What does the binder have to work with? It covers a patch made of one loop near the target's start, the exposed face of a few strands, a short acidic helical stretch and the loop that follows it. The target is a DUF2690 domain-containing protein from unclassified Streptomyces. Every structure and every shift in binding described here was computed; none was measured.

Target sequence: MRLICGIGPDTLTTYRTATGTHVELRYSPKCGASWARTWGTRIGDRVEVTAGGPTHGVRIGTEDDTETYVYTGMAAARPGSTVRACFRPASAEGERECVEARVAEAATTARPPSPT
Starting binder, the first template: MSALERLREFERRLRSSRSDEEFAAIMAELFEALVQDPSLRRVYRRHRRALERYYELFREARRSGEDRSEYWLYAGALVDIIEMYVRREQQ

Backbone model:
């Protein structure tokens, strides 16, 4: 089976920070992985993502970065797990902002039985 | 064919590729189209640095010989960035 993680992933959530930056949590069910992309940034902004394991982050380092999407590395994530992204603005006065999303559980072809 | 339709055609070909070699050949075709195709060339000229950076990241991850998700992530990033700029040019 061919794994194509970055083409056509699911969006778990998108949020807009107090500084106007956008952070989108994405998920690939085929790769079992989640990451964030960010745009509308300033040099020195940071975004980090975790799904309970190692944290993967990116820092905005150039003016070119502020004009495009920038991506964190991938965090291993499975259905039903919680993924968190945190944004830290470059400004010393800006507050760190975090958002969480739950990865949807795998769908089945049959209706789940009701608990009894 | 519109720029977005052209991009979606590349996207379909990428998803249906059957080997890493075929996938990389389609990525090279996409990048060449940015330079040459009238529907995409304006996007390339305006956003060349970002597009070249992510294409080079993809190529570097491929050359390393690692079976890592970074190869696929950078390919997807390039497609996302092209789409973002195509949509912005239409507005």
């Amino acid at each position: 089976m061919r794994l194509i993680c970055g083409i056509g992933p699911d969006t778990l959530t998108t949020y807009r920070t107090a500084t106007g930056t956008h952070v989108e949590l994405r998920y690939s069910p085929k790769c079992g992985a989640s990451w964030a992309r960010t745009w509308g940034t300033r040099i020195g902004d940071r975004v980090e993502v975790t799904a309970g394991g190692p944290t993967h982050g990116v820092r905005i380092g150039t003016e070119d970065d502020t004009e495009t999407y920038v991506y964190t590395g991938m965090a291993a994530a499975r259905p039903g797990s919680t993924v968190r992204a945190c944004f830290r603005p470059a400004s010393a006065e800006g507050e760190r902002e975090c958002v969480e999303a739950r990865v949807a559980e795998a769908a089945t072809t049959a209706r789940p039985p009701s608990p009894t | 064919m519109s720029a977005l339709e052209r991009l979606r055609e590349f996207e379909r070909r990428l998803r249906s590729s059957r080997s890493d070699e075929e996938f990389a050949a389609i990525m090279a075709e996409l990048f060449e189209a940015l330079v040459q195709d009238p529907s995409l060339r304006r996007v390339y000229r305006r956003h060349r640095r970002a597009l070249e950076r992510y294409y080079e990241l993809f190529r570097e991850a491929r050359r390393s010989g690692e079976d890592r998700s970074e190869y696929w992530l950078y390919a997807g990033a390039l497609v996302d960035i092209i789409e973002m700029y195509v949509r912005r040019e239409q507005q």

On the target, Leu3 to Ile7 form a mostly greasy loop. Arg26, Trp35 and Arg37 lie on strands, Asp64, Asp65 and Glu67 supply negative charge, and Thr68 to Met74 form a second loop rich in tyrosine. The binder is a four-helix minibinder, and helix 4 supplies much of the contact. Which side chains suit this patch?

## Variant 1: L73V/A77E/M84L/Y85W

Four mutations fall along binder helix 4. Can it absorb them all?

Result: No; there is a large predicted loss, and the template stays. Leu73 packs against target Trp35 and Met74, Ala77 against Tyr71, and Met84 against Thr68 and Tyr69, while Tyr85 hydrogen-bonds to Thr68 and the backbone of Glu67. In the variant, the model finds no reliable placement for the binder. Glu77 may be part of the trouble, bringing charge to an aromatic contact, but the four are not separated.

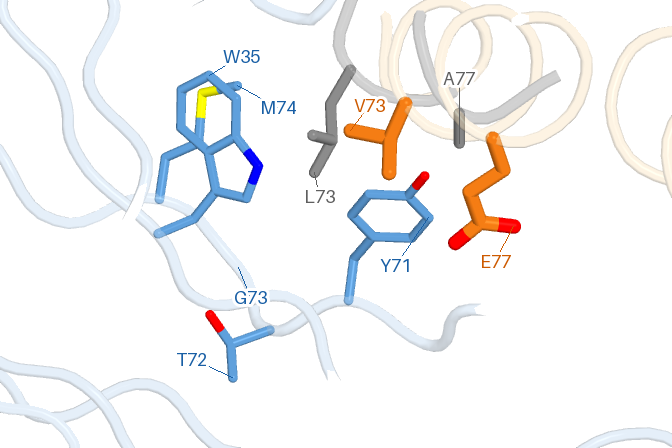
Close-up of L73V and A77E, with old side chains gray, new ones orange and target residues Trp35, Tyr71, Thr72, Gly73 and Met74 blue. These views use one predicted model apiece and draw its polar contacts as dashes; the text goes by what most predictions agree on, which may be fewer bonds.

## Variant 2: S69L

Binder residue 69 is also on helix 4. What if its small polar serine becomes leucine?

Result: Predicted binding is stronger, and S69L joins the template. Both side chains pack on target Met74. Leucine probably suits that neighbor better because it is larger and nonpolar.

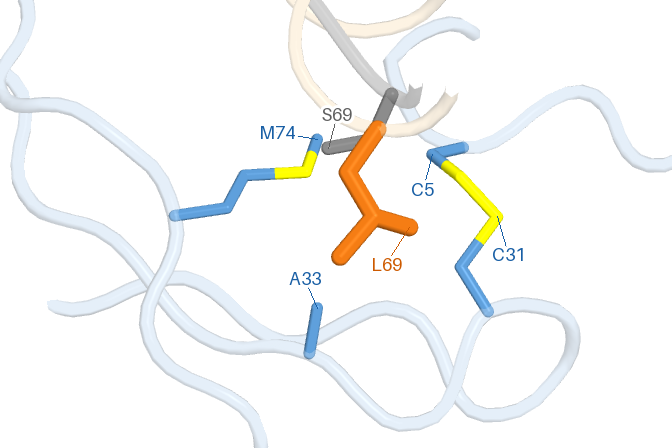
Close-up of S69L with target residues Cys5, Cys31, Ala33 and Met74.

## Variant 3: R15K/W72H

One mutation is on helix 1, the other on helix 4, where tryptophan gives way to histidine. Is a big aromatic worth keeping?

Result: The variant is predicted to bind better, and both mutations are carried forward. His72 keeps the hydrogen bond to the backbone of target Leu3 and the packing on Ile4 and Cys5, but gives up contact with Arg2 and Leu3. Lys15 packs on Ile7, which Arg15 only grazed. That firmer contact may help, though the pair leaves the credit open.

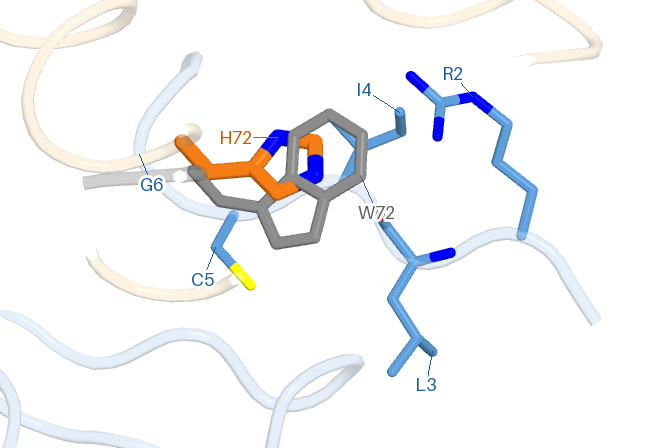
Close-up of W72H with target residues Arg2, Leu3, Ile4, Cys5 and Gly6.

## Variant 4: F23A/Y54S/A77L/D80K

Now helices 2, 3 and 4 all change, including a charge reversal at 80. Does the interface hold?

Result: It does not: a large predicted loss leaves the template unchanged. Phe23 had packed on target Arg2, Ile4 and Ile7; Tyr54 had packed on Tyr71 and bonded to the backbone of Tyr69; Ala77 had touched Tyr71. Asp80 had formed salt bridges with Arg26 and Arg37. No dependable pose remains. Lys80 would put positive charge beside those arginines, a likely contributor among four mutations.

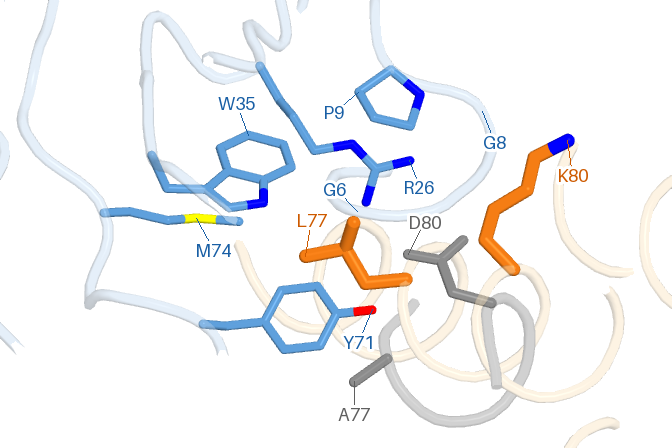
Close-up of D80K and A77L, the variant laid onto the template's pose, with target residues Gly6, Gly8, Pro9, Arg26, Trp35, Tyr71 and Met74.

## Variant 5: L73D

Here is a single mutation on helix 4. Can residue 73 carry a charge?

Result: Predicted binding is far weaker, so leucine stays. Leu73 packs on target Trp35, Tyr71 and Met74, and with aspartate the model loses its confident pose. The likely reason is that a charged side chain is a poor partner for this largely nonpolar, aromatic surface. With only one mutation, the loss belongs to this position.

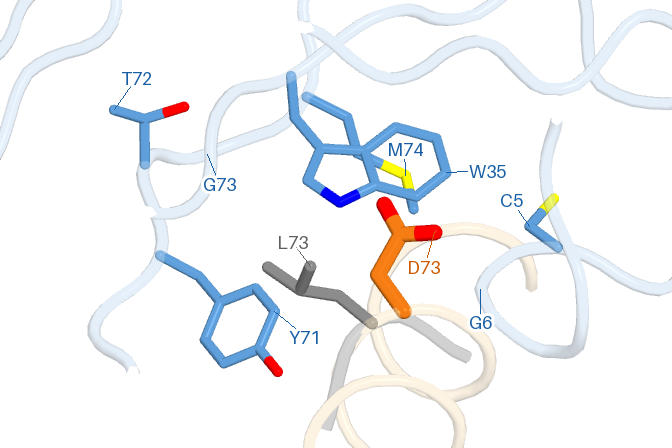
Close-up of L73D, the variant laid onto the template's pose, with target residues Cys5, Gly6, Trp35, Tyr71, Thr72, Gly73 and Met74.

## Variant 6: E11D/D80I

Helix 1 gets a shorter acid, while helix 4 swaps an acid for a greasy side chain. What follows?

Result: A large predicted loss follows, and the template stands. Glu11 had packed on target Ile7. Asp80 had bridged Arg26 and Arg37, packed on Tyr69 and hydrogen-bonded to Tyr71. The variant has no trustworthy pose. Isoleucine cannot pair with the two arginines, which probably matters, although E11D came along too.

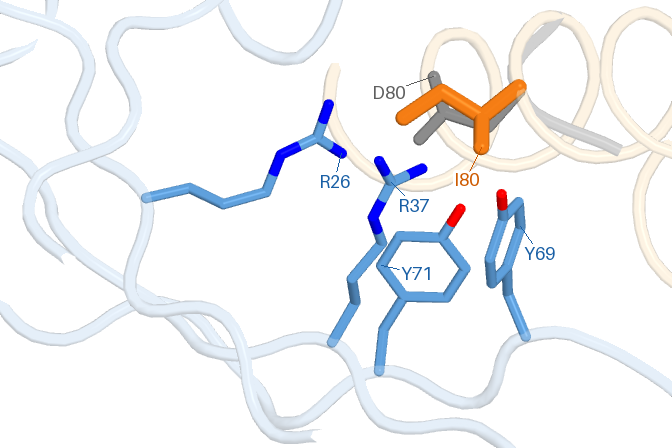
Close-up of D80I, the variant laid onto the template's pose, with target residues Arg26, Arg37, Tyr69 and Tyr71.

## Variant 7: Y54D/Y71R

Two binder tyrosines go, one on helix 3 and one on helix 4. Are they replaceable by charged residues?

Result: Not in this pairing; the variant is predicted to bind far worse and is set aside. Tyr54 had packed on target Tyr71 and bonded to the backbone of Tyr69, while the binder's own Tyr71 only brushed Arg2. Again no clear pose emerges. Asp54 may suffer from the acidic residues nearby on the target, but the mutations are not tested apart.

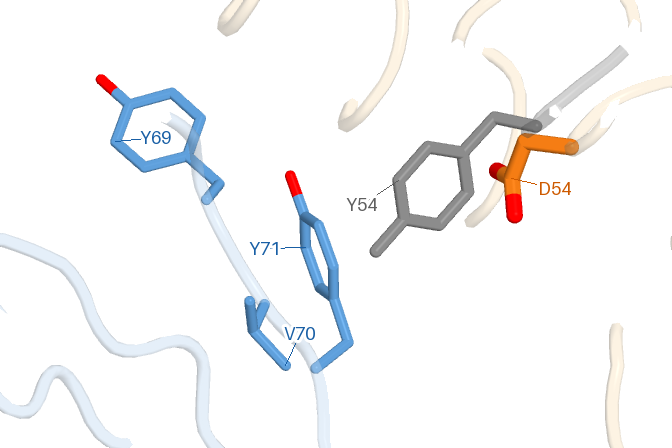
Close-up of Y54D, the variant laid onto the template's pose, with target residues Tyr69, Val70 and Tyr71.

## Variant 8: K15R/L69D/H72W/I81L

Two mutations restore starting residues, at 15 and 72; two on helix 4 are new. How does the mixture fare?

Result: There is a large predicted loss, and the template is kept. The pose survives this time. Asp69 still meets target Met74 but no longer packs on Cys31, Arg15 only skims the loop, and Trp72 loses the hydrogen bond to Leu3's backbone. Leu81 still packs on Tyr69. A charge at 69, facing nonpolar neighbors, is a plausible culprit, not a proven one.

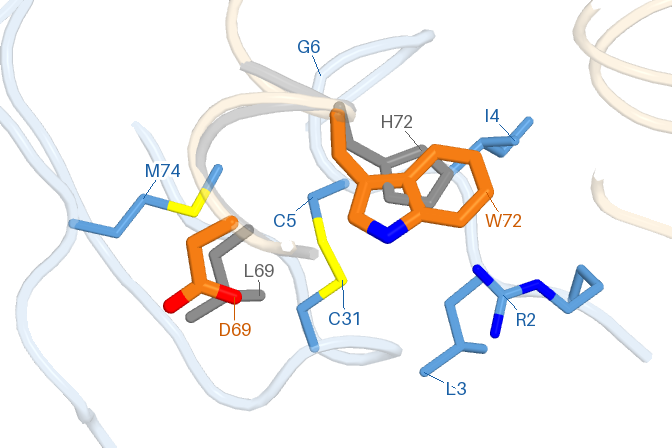
Close-up of H72W and L69D with target residues Arg2, Leu3, Ile4, Cys5, Gly6, Cys31 and Met74.

## Variant 9: E11L/Y54R

Helix 1 loses an acid and helix 3 gains a base. Does the exchange pay?

Result: Yes, with a large predicted gain; both mutations enter the template. Arg54 keeps the bond to the backbone of target Tyr69 but drops the packing on Tyr71, and Leu11 has no lasting contact. Elsewhere, Asp80 now packs on Tyr71 and Arg87 bonds to Tyr69, while Lys15 loses Ile7. Arg54's positive charge may favor the acidic stretch nearby, yet the contacts do not fully explain so large a gain.

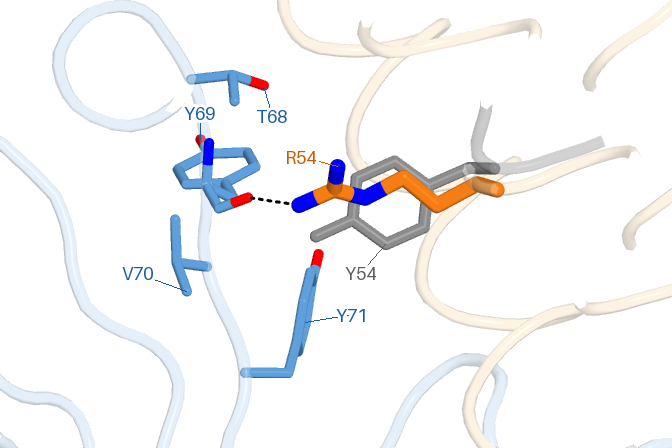
Close-up of Y54R with target residues Thr68, Tyr69, Val70 and Tyr71.

## Variant 10: R53A/Y85I

On helix 3 an arginine that bridges target Asp65 becomes alanine; on helix 4 a tyrosine becomes isoleucine. Is that a sacrifice?

Result: Predicted binding is stronger, and the template takes both. Yet the salt bridge is gone, neither new side chain holds a steady contact, and Ile81 no longer registers its packing on Tyr69. The listed contacts do not explain the gain.

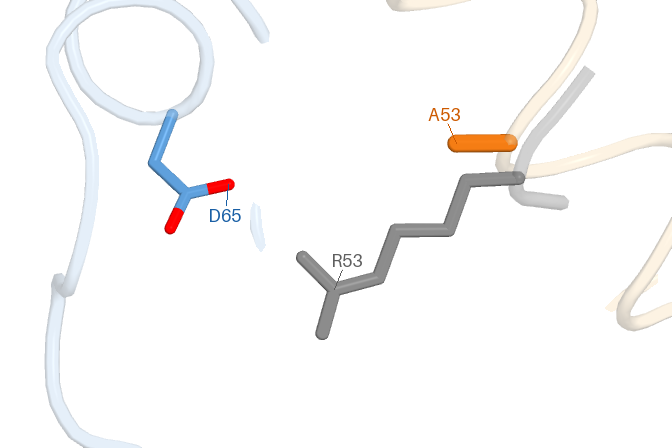
Close-up of R53A with target residue Asp65.

## Variant 11: S17A/D20E/R49G/Y74R

These mutations span a loop and helices 2, 3 and 4. What does losing another arginine, at 49, do in this company?

Result: The group brings a predicted gain and is carried forward. Arg49 had packed on and bridged target Asp64, which Gly49 hardly meets. Meanwhile Arg54 gains a salt bridge with Asp65 and gives up its bond to Tyr69's backbone. The new bridge may offset the lost one. Residues 17 and 20 stay marginal, and 74 has no steady contact.

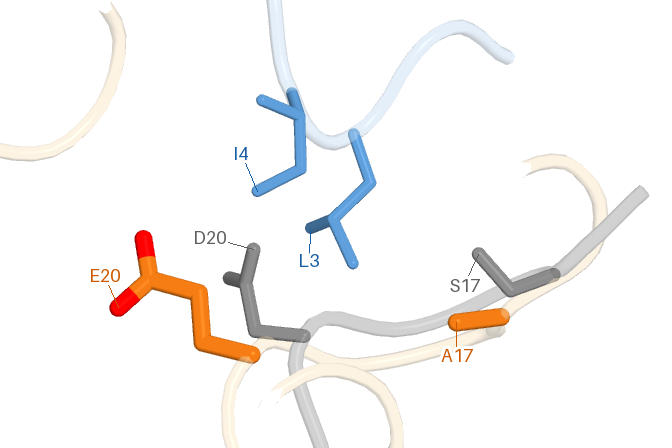
Close-up of D20E and S17A with target residues Leu3 and Ile4.

## Variant 12: F23V/A77L

A large side chain shrinks on helix 2 and a small one grows on helix 4. Do they balance?

Result: They do not; predicted binding is far weaker and the template holds. Val23 keeps target Ile4 but loses Ile7, and the binder's Tyr71 also lets go of Ile4. Leu77 adds packing on Tyr69, without rescuing the variant. Valine's smaller nonpolar surface may be the problem, though the extra bulk at 77 could share the blame.

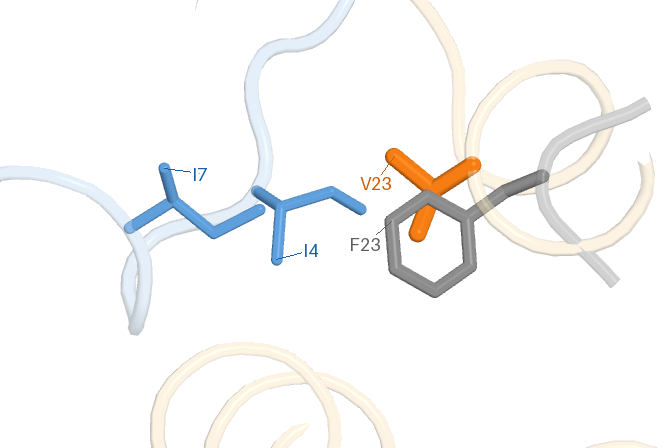
Close-up of F23V with target residues Ile4 and Ile7.

## Variant 13: R18E/I82T

One mutation flips a charge in a loop, the other makes helix 4 more polar. Does the interface notice?

Result: Hardly; predicted binding is about the same, and the template is retained. Residue 18 merely grazes target Leu3 either way, and residue 82 has no steady contact. With so little at stake, little change is unsurprising.

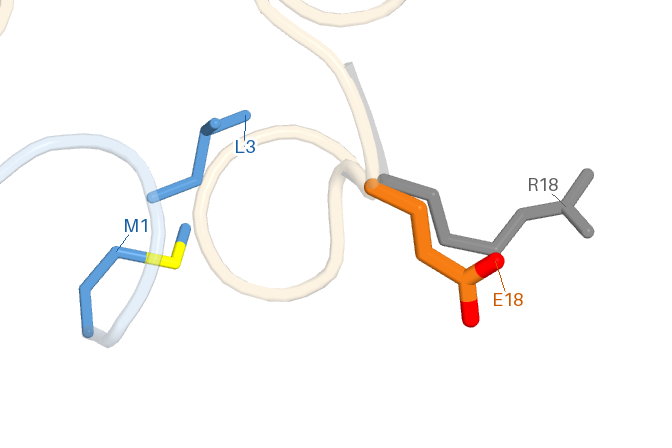
Close-up of R18E with target residues Met1 and Leu3.

## Variant 14: A75I

Residue 75 sits on helix 4, close to the target's first loop. Would a bigger greasy side chain fill space usefully?

Result: The variant is predicted to bind worse, so alanine remains. Ala75 packs on target Ile4; Ile75 packs on Ile7 instead, and the binder's Tyr71 loses Ile4. Arg54 regains its bond to Tyr69's backbone, but that does not compensate. The added bulk probably disturbs a close fit.

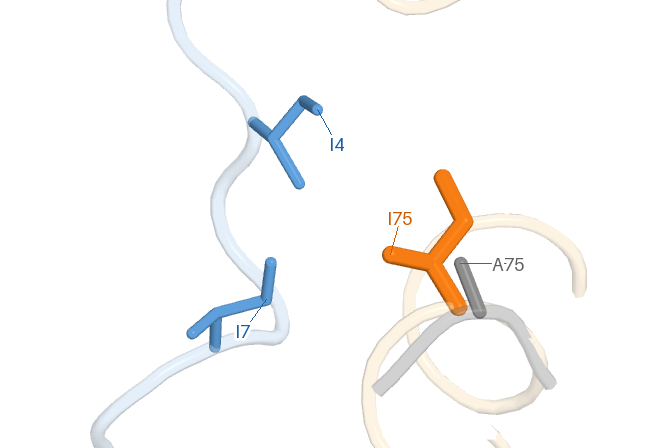
Close-up of A75I with target residues Ile4 and Ile7.

## Variant 15: R54N/L73V/D80Y/M84N

Helix 3 loses a charge, and helix 4 changes in three places. What survives?

Result: No confident pose does; the predicted loss is large and the template stays. Arg54 had bridged target Asp65, and Asp80 had bridged Arg26 and Arg37. Leu73 had packed on Trp35, Tyr71 and Met74, and Met84 on Thr68 and Tyr69. Neither Asn54 nor Tyr80 carries the charge for those bridges, a likely cost, but the shares cannot be divided.

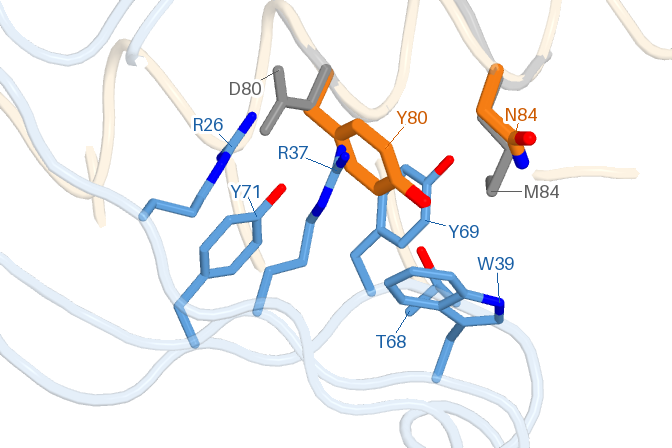
Close-up of D80Y and M84N, the variant laid onto the template's pose, with target residues Arg26, Arg37, Trp39, Thr68, Tyr69 and Tyr71.

## Variant 16: R18V/I81W

The loop residue turns greasy, and helix 4 receives a tryptophan. Is more aromatic surface welcome?

Result: Here it comes with a large predicted loss, and the template is unchanged. Trp81 packs on target Thr68 rather than Tyr69. Ala50 and Met84 lose their packing on Thr68, and Arg54 trades its bridge to Asp65 for contacts with Thr68 and Tyr69. Tryptophan's size may force this reshuffle; residue 18 only grazes Leu3 throughout.

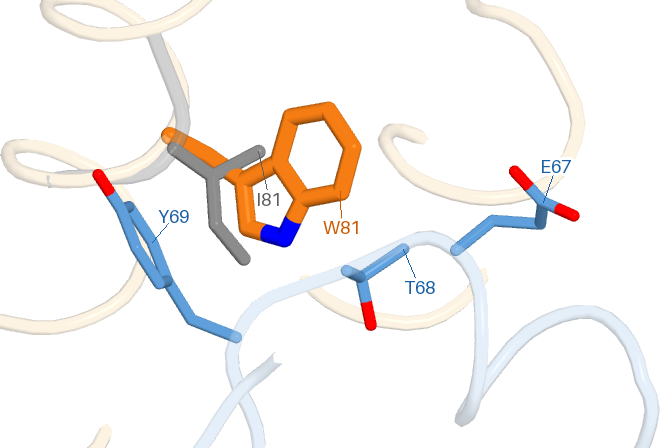
Close-up of I81W with target residues Glu67, Thr68 and Tyr69.

## Variant 17: E9I/R18E

Helix 1 swaps an acid for isoleucine, and the loop arginine becomes glutamate. Does either matter?

Result: Together they leave predicted binding essentially level, and the template stays. Residue 9 has no steady contact, while residue 18 shifts from grazing target Leu3 to grazing Met1. Such faint contacts probably carry little weight.

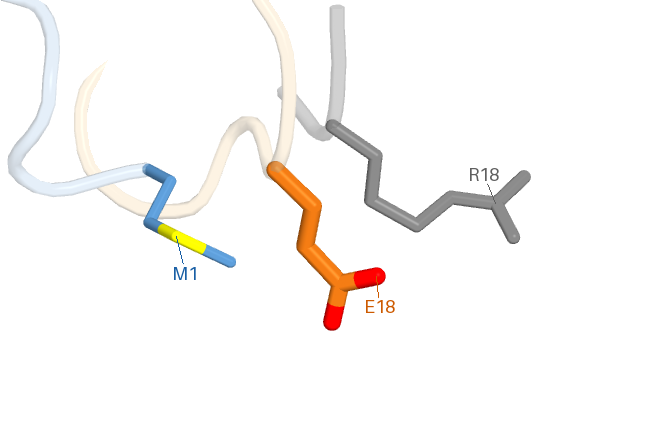
Close-up of R18E with target residue Met1.

## Variant 18: E56R/R63E

Two helix 3 residues change charge in opposite directions. Can the target feel it?

Result: Apparently not: predicted binding barely moves, and the template is kept. Neither position has a steady target contact before or after, and the pair leaves the net charge unchanged.

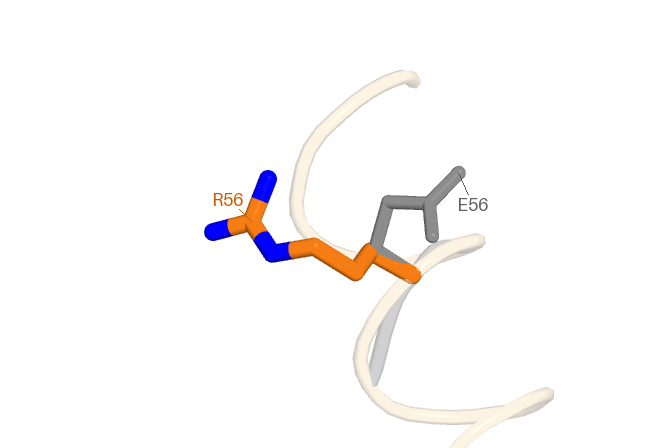
Close-up of E56R, with no target residue close enough to be drawn.

## What does this target want?

The overall best is the template formed at Variant 11, with a large predicted gain over the start.

Final binder: MSALERLREFLRRLKSARSEEEFAAIMAELFEALVQDPSLRRVYRRHRGALEARYELFREARRSGEDRLEYHLRAGALVDIIEMIVRREQQ

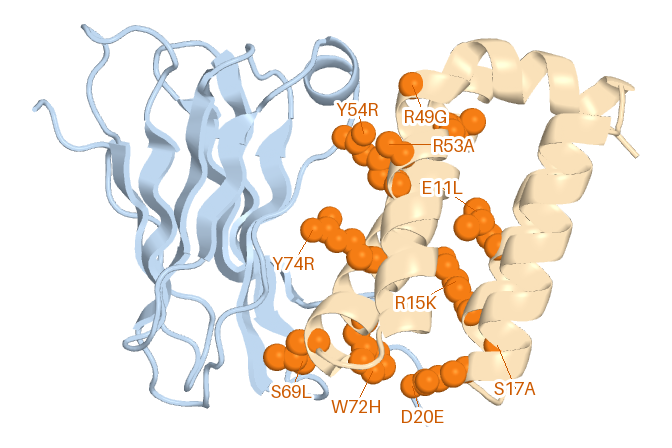
The whole final complex, target pale blue and binder pale orange, with side chains that differ from the start as orange spheres.

The predictions favor a nonpolar helix 4 face with one well-placed acid. Leucine at 73 is the clearest need, since aspartate alone brings a large loss against target Trp35, Tyr71 and Met74. Leucine at 69 helps on its own beside Met74, and small alanine at 75 beats isoleucine near Ile4.

Other lessons are less certain because mutations came together. Keep aspartate at 80 for Arg26 and Arg37: lysine, isoleucine and tyrosine all appear in losing groups. Keep phenylalanine at 23 against Ile4 and Ile7, alanine at 77 near Tyr71, isoleucine at 81 near Tyr69 and methionine at 84 near Thr68 and Tyr69; every replacement tried there belongs to a losing group. Histidine at 72 and arginine at 54 arrived with gains, the latter finally bridging Asp65.

What should be avoided? Charge in the greasy contacts, extra bulk at 75, and the assumption that every salt bridge is needed: the arginines at 49 and 53 left in groups that gained. Positions 9, 56, 63 and 82 look tolerant in the pairs tried, as does glutamate at 18.